# Reshaping a nanobody against a Vibrio winged helix protein

The target was a winged helix domain-containing protein from an unclassified Vibrio, possibly just one domain of it.

Target sequence: DIVAPEPLWNAEEVCNHLASQGEIYKVSGLKALYHEVEANVAYINGEVIRVDENDSALLTSLCNEPVITSEQTVSPSGIALITDLVNKGYWFIEE

Starting nanobody sequence: QVQLQESGGGLVQAGGSLRLSCAASGNTSNLPLMGWYRQAPGKEREFVAAIFIGGNTNYADSVKGRFTISRDNAKNTVYLQMNSLKPEDTAVYYCASGFEEYWGQGTQVTVSS

Modelled complex:
């Protein structure tokens, strides 16, 4: 099930979590498929997600890896994207 | 609030190097991510490089291998070492902290051919 966090996370909190070596997990069974031709486009839970080309590696990691850490996201736009996905309930941060 | 002050810009010939600095002051107790953006005339501001407080870095493809970002957490200062400069690197370079909430005033880098 997709369940949004309560309360919602802000980008600063997500950034601090990652900066302290925290992990952010993809919800089991979530469909995340990157576009073979457009490296900056993916389909996540049926939504079209477009990112800056500098974040295309992060998008690939989101589709292919069950866990995201600071190794995959070191840009403000990437953190904003992850925060949005967490707040949609597609990824989650354990307590 | 946080204030950011860039320095180190200037005029340099192609192939040359410059080192930019960004000093943060004010309420600097929580700066987990700092970075550099640039804006050339008539173009949108673009990401250059970022660094986490823990040291992990990321670079735009156009600068990989030529630019190096680093930080001195004790001084709340971030550096951008720019080597092998090209005319295409000509821009105003901006330091940023947080999620683009705090910006410096920018420093001009001009690379002549």
């Amino acid at each position: 099930d997709i369940v949004a966090p309560e309360p919602l996370w802000n980008a600063e909190e997500v950034c601090n979590h990652l900066a302290s070596q925290g992990e952010i997990y993809k919800v089991s069974g979530l469909k995340a498929l990157y576009h073979e031709v457009e490296a900056n486009v993916a389909y996540i839970n049926g939504e079209v997600i477009r990112v800056d080309e500098n974040d295309s590696a992060l998008l690939t990691s989101l589709c292919n890896e069950p866990v995201i850490t600071s190794e995959q996201t070191v840009s403000p736009s990437g953190i904003a994207l992850i925060t949005d996905l967490v707040n949609k309930g597609y990824w989650f941060i354990e307590e | 609030q946080v204030q950011l002050q860039e320095s180190g810009g200037g005029l340099v010939q192609a192939g040359g190097s410059l080192r930019l600095s960004c000093a943060a002051s004010g309420n600097t107790s929580n700066l987990p991510l700092m970075g550099w953006y640039r804006q050339a005339p008539g173009k949108e501001r673009e990401f250059v490089a970022a660094i986490f407080i823990g040291g992990n870095t990321n670079y735009a493809d156009s600068v990989k291998g030529r630019f190096t970002i680093s930080r001195d957490n004790a001084k709340n200062t971030v550096y951008l070492q720019m080597n092998s400069l090209k005319p295409e690197d000509t821009a105003v370079y901006y330091c940023a902290s947080g999620f683009e909430e705090y910006w410096g005033q920018g420093t001009q880098v001009t690379v002549s051919s």

The site on the target combined helical residues, including A11, E12, C15, A19, P76 and I79, with loop residues such as S70, T73, V74 and S75. The nanobody's CDR1 met target C15 through P32 and L33, while its CDR2 lay along the loop through F52, N56 and N58. Its CDR3 residue F99 rested against the helices, and its framework added contacts from Y37 and F47.

All structures and binding outcomes here were computed, and none was measured. Each design was compared with its parent, the best design up to that point.

## 1. Position 52

Changing F to S at position 52 gave a predicted loss. In the parent, this CDR2 ring lay against target A19, S70, T73 and V74. The serine design could not be placed reliably, although so small and polar a side chain would plausibly leave that patch uncovered.

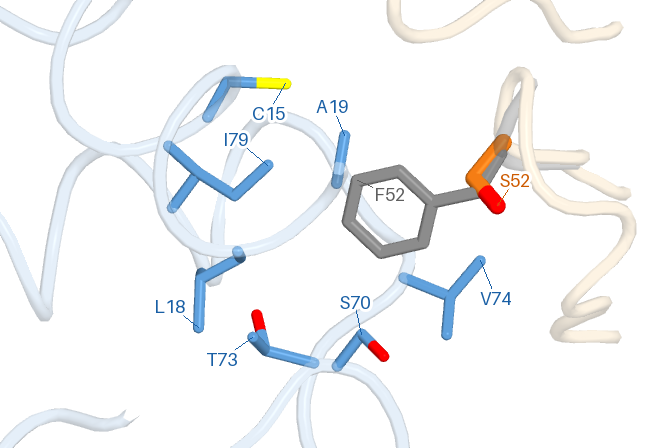
F to S at position 52, overlaid on the parent's pose, with the old side chain gray, the new one orange and target residues including A19 and V74 blue. These views use one predicted model apiece and draw its polar contacts as dashes; a bond that most other predictions lack is treated as absent in the text.

## 2. Position 33

With L to S at position 33, predicted binding was weaker. The CDR1 leucine had touched target C15 and P76, both suited to a hydrocarbon partner. No dependable pose emerged for serine, so lost nonpolar packing was only an inference.

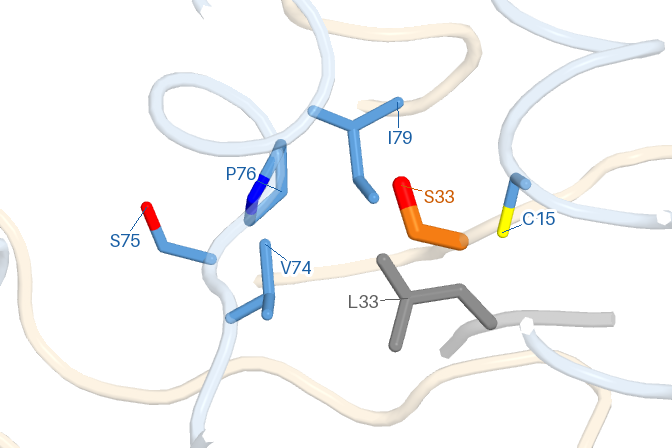
L to S at position 33, near target C15 and P76.

## 3. Position 99

The design with F to V at position 99 ranked higher and became the parent. Phenylalanine had spanned target A11, E12, C15, P76 and I79, whereas valine kept A11 and C15. Elsewhere, binder N30 gained a hydrogen bond to target N16, binder P32 also reached N16, and binder E100 met target P76. The smaller side chain may have let neighbouring residues settle closer.

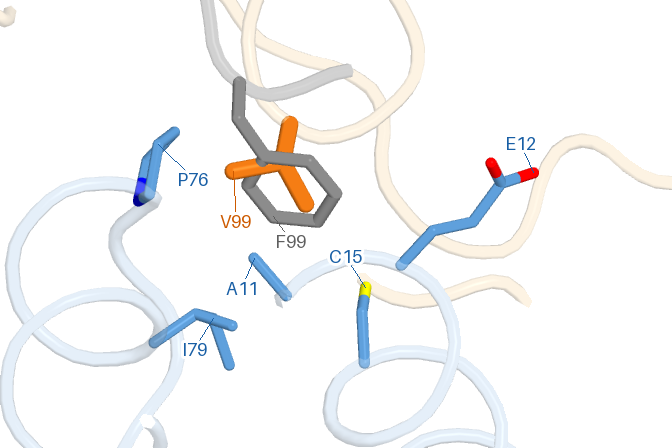
F to V at position 99, with target A11, E12, C15, P76 and I79.

## 4. Position 54

Predicted binding was about the same after G to N at position 54, and glycine stayed. It had made no lasting contact, while asparagine hydrogen-bonded to the backbone of target A19. Binder N30 and L33 also gained contacts, but N56, N58 and E100 lost packing, so the effects may have cancelled.

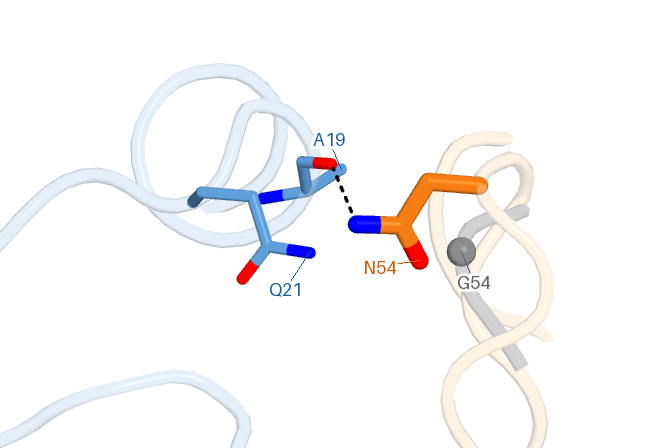
G to N at position 54, beside target A19 and Q21.

## 5. Position 58

A change of N to L at position 58 was expected to hurt and was dropped. Asparagine had rested on target V74, but leucine met C15 and P76 instead. Binder P32, F52 and N56 lost packing against target N16, A19 and S70, respectively, suggesting a shift to a poorer pose.

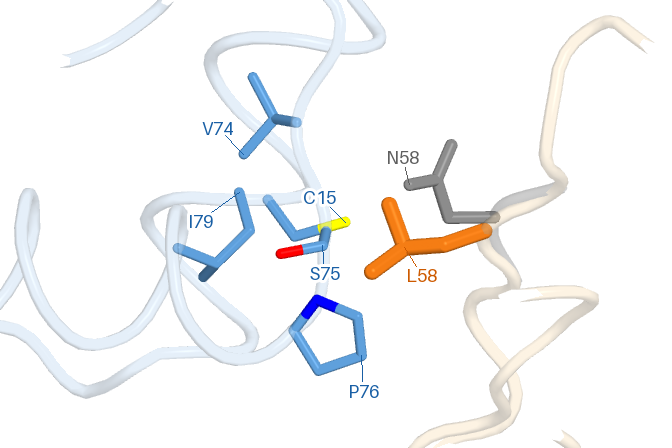
N to L at position 58, with the parent overlaid on the new pose, near target C15, V74 and P76.

## 6. Positions 52, 56, 58 and 101

This design combined F to Y at position 52, N to Y at position 56, N to L at position 58 and E to K at position 101, and it ranked far lower. The parent's CDR2 contacts had included a hydrogen bond from N56 to target S70, while binder E101 sat near the similarly charged target E12. Without a trustworthy new pose, contacts could not explain the loss, and no single change could be blamed.

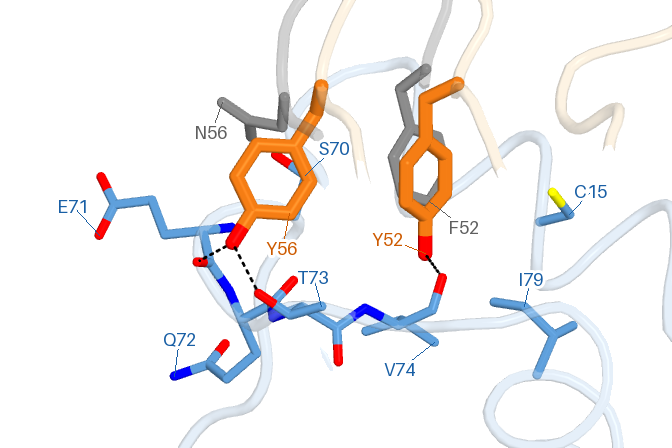
F to Y at position 52 and N to Y at position 56, near target S70, T73 and V74.

## 7. Position 53

After I to W at position 53, the nanobody was predicted to bind more weakly. Isoleucine in CDR2 had only grazed target A19, whereas tryptophan pressed against it and hydrogen-bonded to its backbone. These added contacts did not explain the loss.

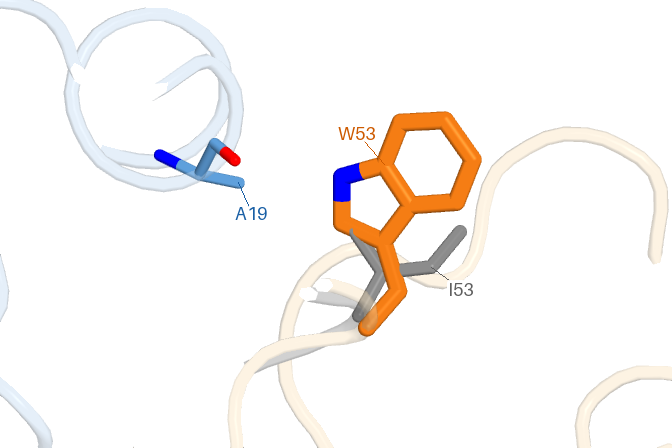
I to W at position 53, beside target A19.

## 8. Position 33

Changing L to I at position 33 brought a predicted loss. Leucine had reached target C15, V74 and P76, but isoleucine kept only C15, and binder N56 lost its packing against target S70. The two side chains are the same size, so branching nearer the backbone probably fitted less well.

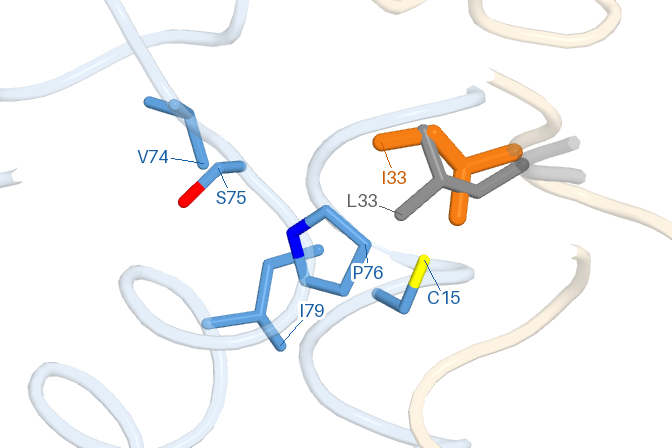
L to I at position 33, with target C15, V74 and P76.

## 9. Position 57

The design carrying T to E at position 57 ranked about level with the parent and was not kept. Threonine had brushed target V74, and glutamate found no stable partner. This CDR2 side chain appeared to contribute little.

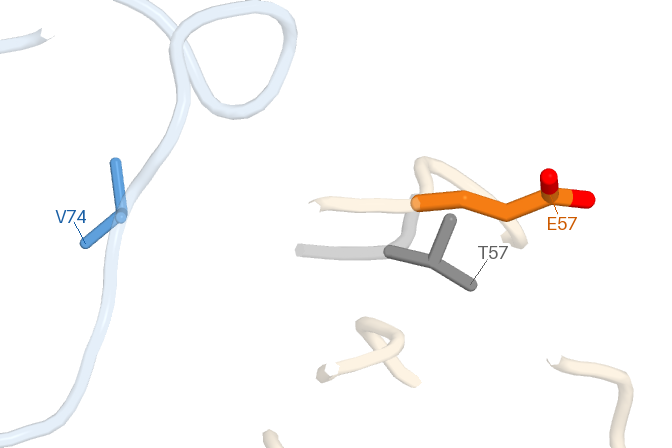
T to E at position 57, near target V74.

## 10. Position 58

Changing N to S at position 58 produced a large predicted gain, making this design the parent. The residue's contact moved from target V74 to T73. Binder D61, in the framework, gained a backbone hydrogen bond to target N54, and binder V99 reached target I79. A small polar side chain may have allowed a closer fit against the loop.

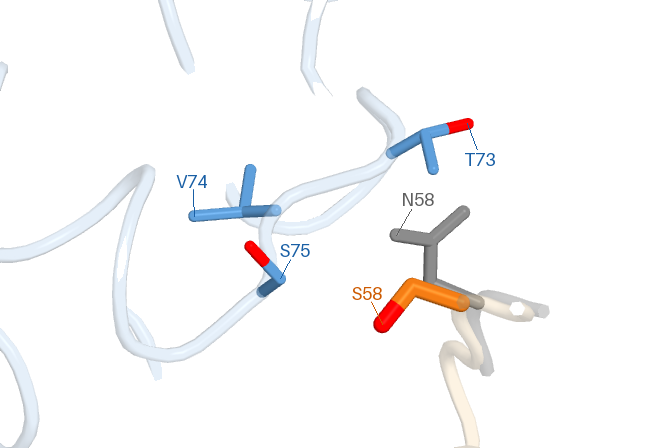
N to S at position 58, with target T73, V74 and S75.

## 11. Position 32

Predicted binding weakened with P to A at position 32. Proline had sat against target C15 and N16, while alanine only skimmed N16 and A19. In this parent, the ring probably supplied useful packing or helped hold CDR1 in shape.

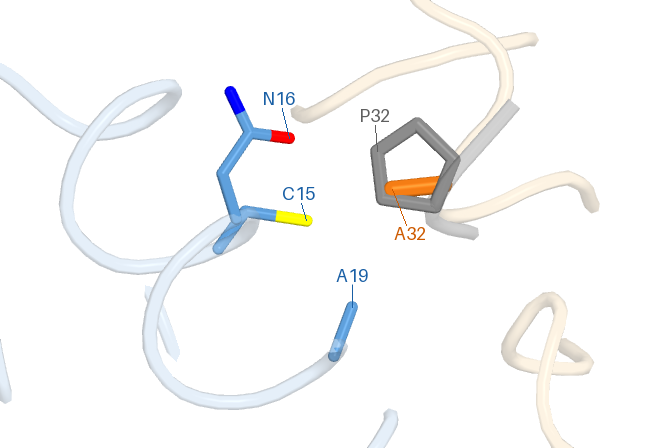
P to A at position 32, near target C15, N16 and A19.

## 12. Position 52

On its own, F to Y at position 52 ranked far lower. Tyrosine kept the contacts with target L18, A19, S70 and V74, lost I79, and added packing and a hydrogen bond at T73, the bond going to its backbone. That bond may not have repaid the cost of fitting a hydroxyl into a largely nonpolar patch.

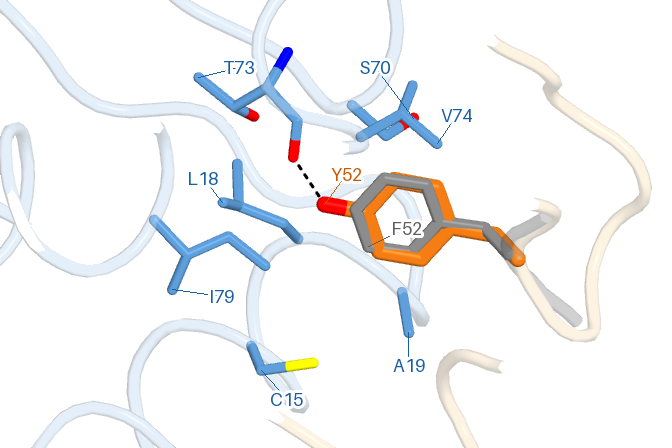
F to Y at position 52, with target L18, A19, T73, V74 and I79.

## 13. Position 32

The change of P to L at position 32 was expected to hurt greatly. Like proline, leucine touched target C15 and N16. However, binder F52 and V99 both lost target I79, and binder N56 lost target E71. The extra bulk may have nudged the rest of the interface away.

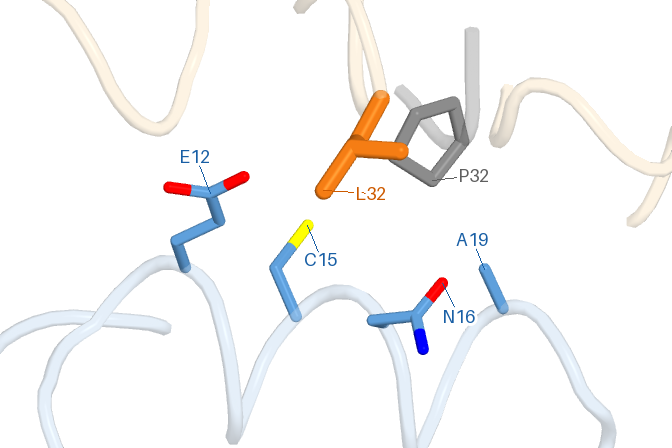
P to L at position 32, beside target C15 and N16.

## 14. Positions 33, 98, 99 and 100

Together, L to I at position 33, G to E at position 98, V to T at position 99 and E to R at position 100 gave a large predicted loss. In the parent, L33 and V99 had covered target C15 and P76, while G98 lightly touched target E12 and E100 grazed P76. The new complex could not be modelled with confidence. Poorer packing or repulsion from target E12 was plausible, but neither was isolated.

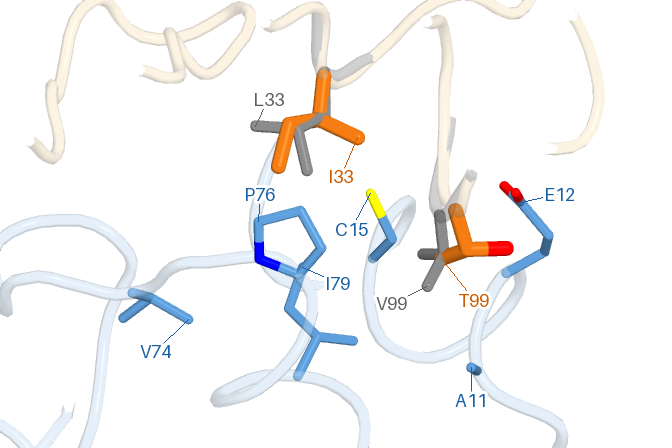
V to T at position 99 and L to I at position 33, overlaid on the parent's pose, near target C15 and P76.

## 15. Position 99

With V to L at position 99, the design ranked lower. Leucine kept target A11, E12 and C15 but lacked valine's contacts with P76 and I79 and its backbone hydrogen bond to E12. Binder L33 and F52 also lost packing, which suggested that the longer side chain held the surfaces apart.

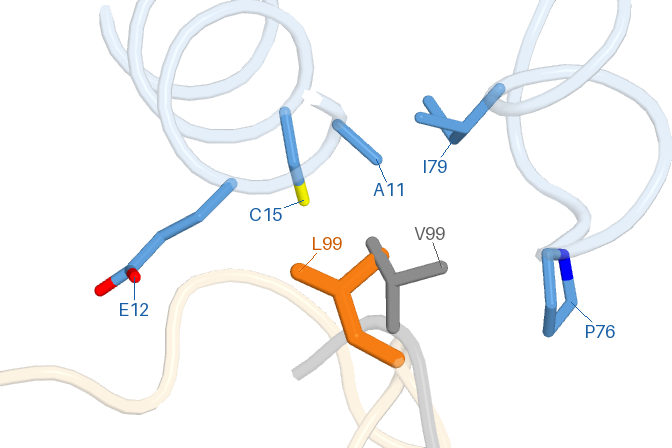
V to L at position 99, with target A11, E12, C15, P76 and I79.

## 16. Positions 30, 32, 52 and 101

This design combined N to E at position 30, P to A at position 32, F to L at position 52 and E to K at position 101, and it was predicted to bind more tightly. It became the parent.

Binder L52 kept target L18, A19 and V74 while giving up S70 and I79, and binder S58 gained hydrogen bonds to the backbone of target V74 and S75. Lysine at 101 removed a negative charge near target E12, although position 30, which had grazed target N16, now put another there. Binder A32 made only light contact, and L33, N56 and V99 lost some packing.

No single change could take the credit. Alanine at 32 had ranked lower alone, so its cost was either outweighed or altered by the other changes.

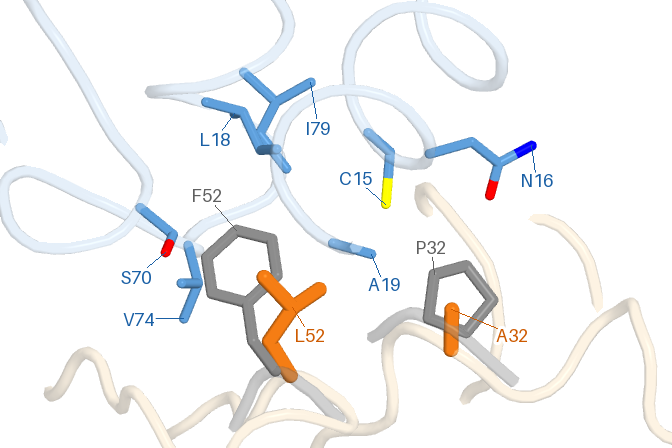
F to L at position 52 and P to A at position 32, near target N16, L18, A19 and V74.

## 17. Position 101

Changing K to R at position 101 left predicted binding essentially unchanged, and lysine was retained. Both positive side chains made only glancing contact with target E12, so neither appeared to form a firm salt bridge.

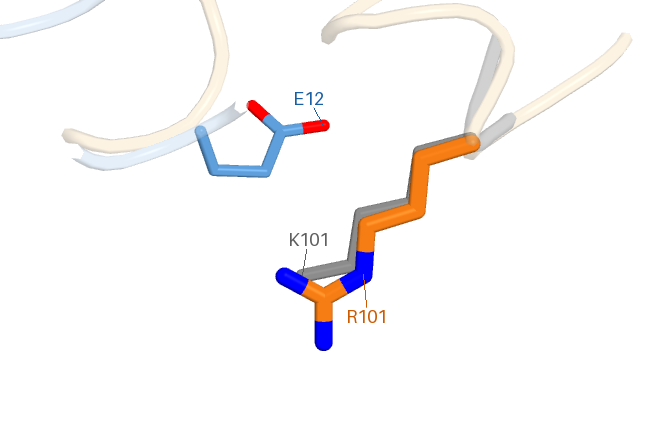
K to R at position 101, near target E12.

## 18. Position 58

After S to M at position 58, predicted binding was weaker. Methionine still touched target S75 but lacked serine's hydrogen bonds to the backbone of V74 and S75. Binder L52 lost target L18, although binder L33 and N56 gained contacts. The loop's backbone seemed better served by a small hydroxyl than by a long nonpolar chain.

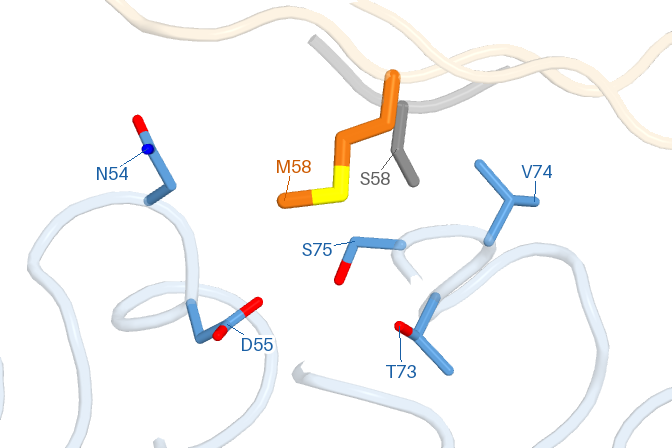
S to M at position 58, with target V74 and S75.

## 19. Position 99

The design with V to T at position 99 ranked far lower. Valine had covered target A11, E12, C15 and P76, whereas threonine kept only E12. Binder L52 also lost target L18, and binder S58 lost its bond to target S75. Because threonine resembles valine in shape, its polar hydroxyl was the likely cause.

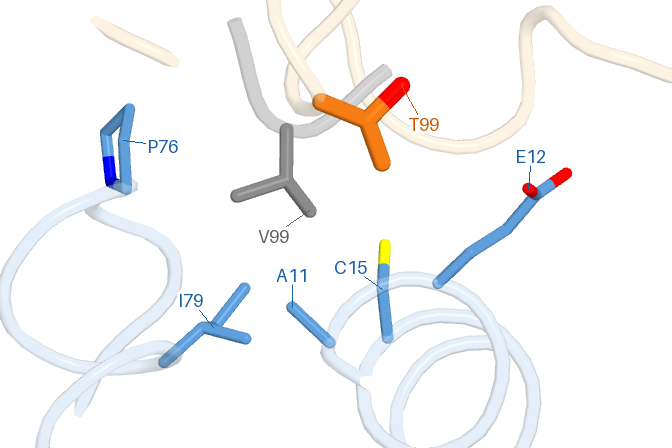
V to T at position 99, with target A11, E12, C15 and P76.

## What the predictions favored

Design 16 was the best overall and ranked far higher than the starting nanobody.

Final sequence: QVQLQESGGGLVQAGGSLRLSCAASGNTSELALMGWYRQAPGKEREFVAAILIGGNTSYADSVKGRFTISRDNAKNTVYLQMNSLKPEDTAVYYCASGVEKYWGQGTQVTVSS

It carried V99 from design 3, S58 from design 10, and the jointly introduced E30, A32, L52 and K101. Its interface was predicted with confidence.

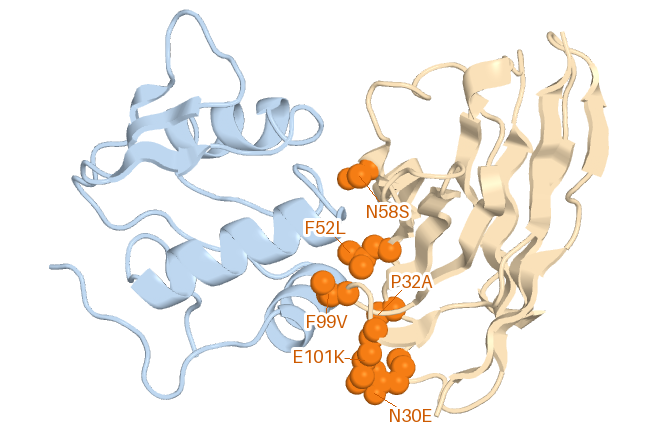
The final complex, with the target pale blue, the binder pale orange and side chains that differ from the start as orange spheres.

The predictions favored well-fitted nonpolar side chains over the target's helices and V74. Binder position 99 did best with compact valine against target A11, C15 and P76, and position 33 with leucine against target C15 and V74. Position 52 suited a hydrophobic residue facing target L18, A19 and V74, either phenylalanine or leucine, though leucine was tested only in combination.

Along the target's loop, the predictions favored a small polar residue at binder position 58, where serine bonded to the backbone. Binder N56 bonded to target S70, with framework support from F47 and D61. Evidence for any particular charge near target E12 remained weak.

The changes to avoid were hydroxyl-bearing residues at 33, 52 and 99, isoleucine at 33, side chains larger than valine at 99, and bulky nonpolar residues at 32 and 58. An added hydrogen bond was not enough for a predicted gain at 52, 53 or 54, so each change was best judged by its effect on the whole interface.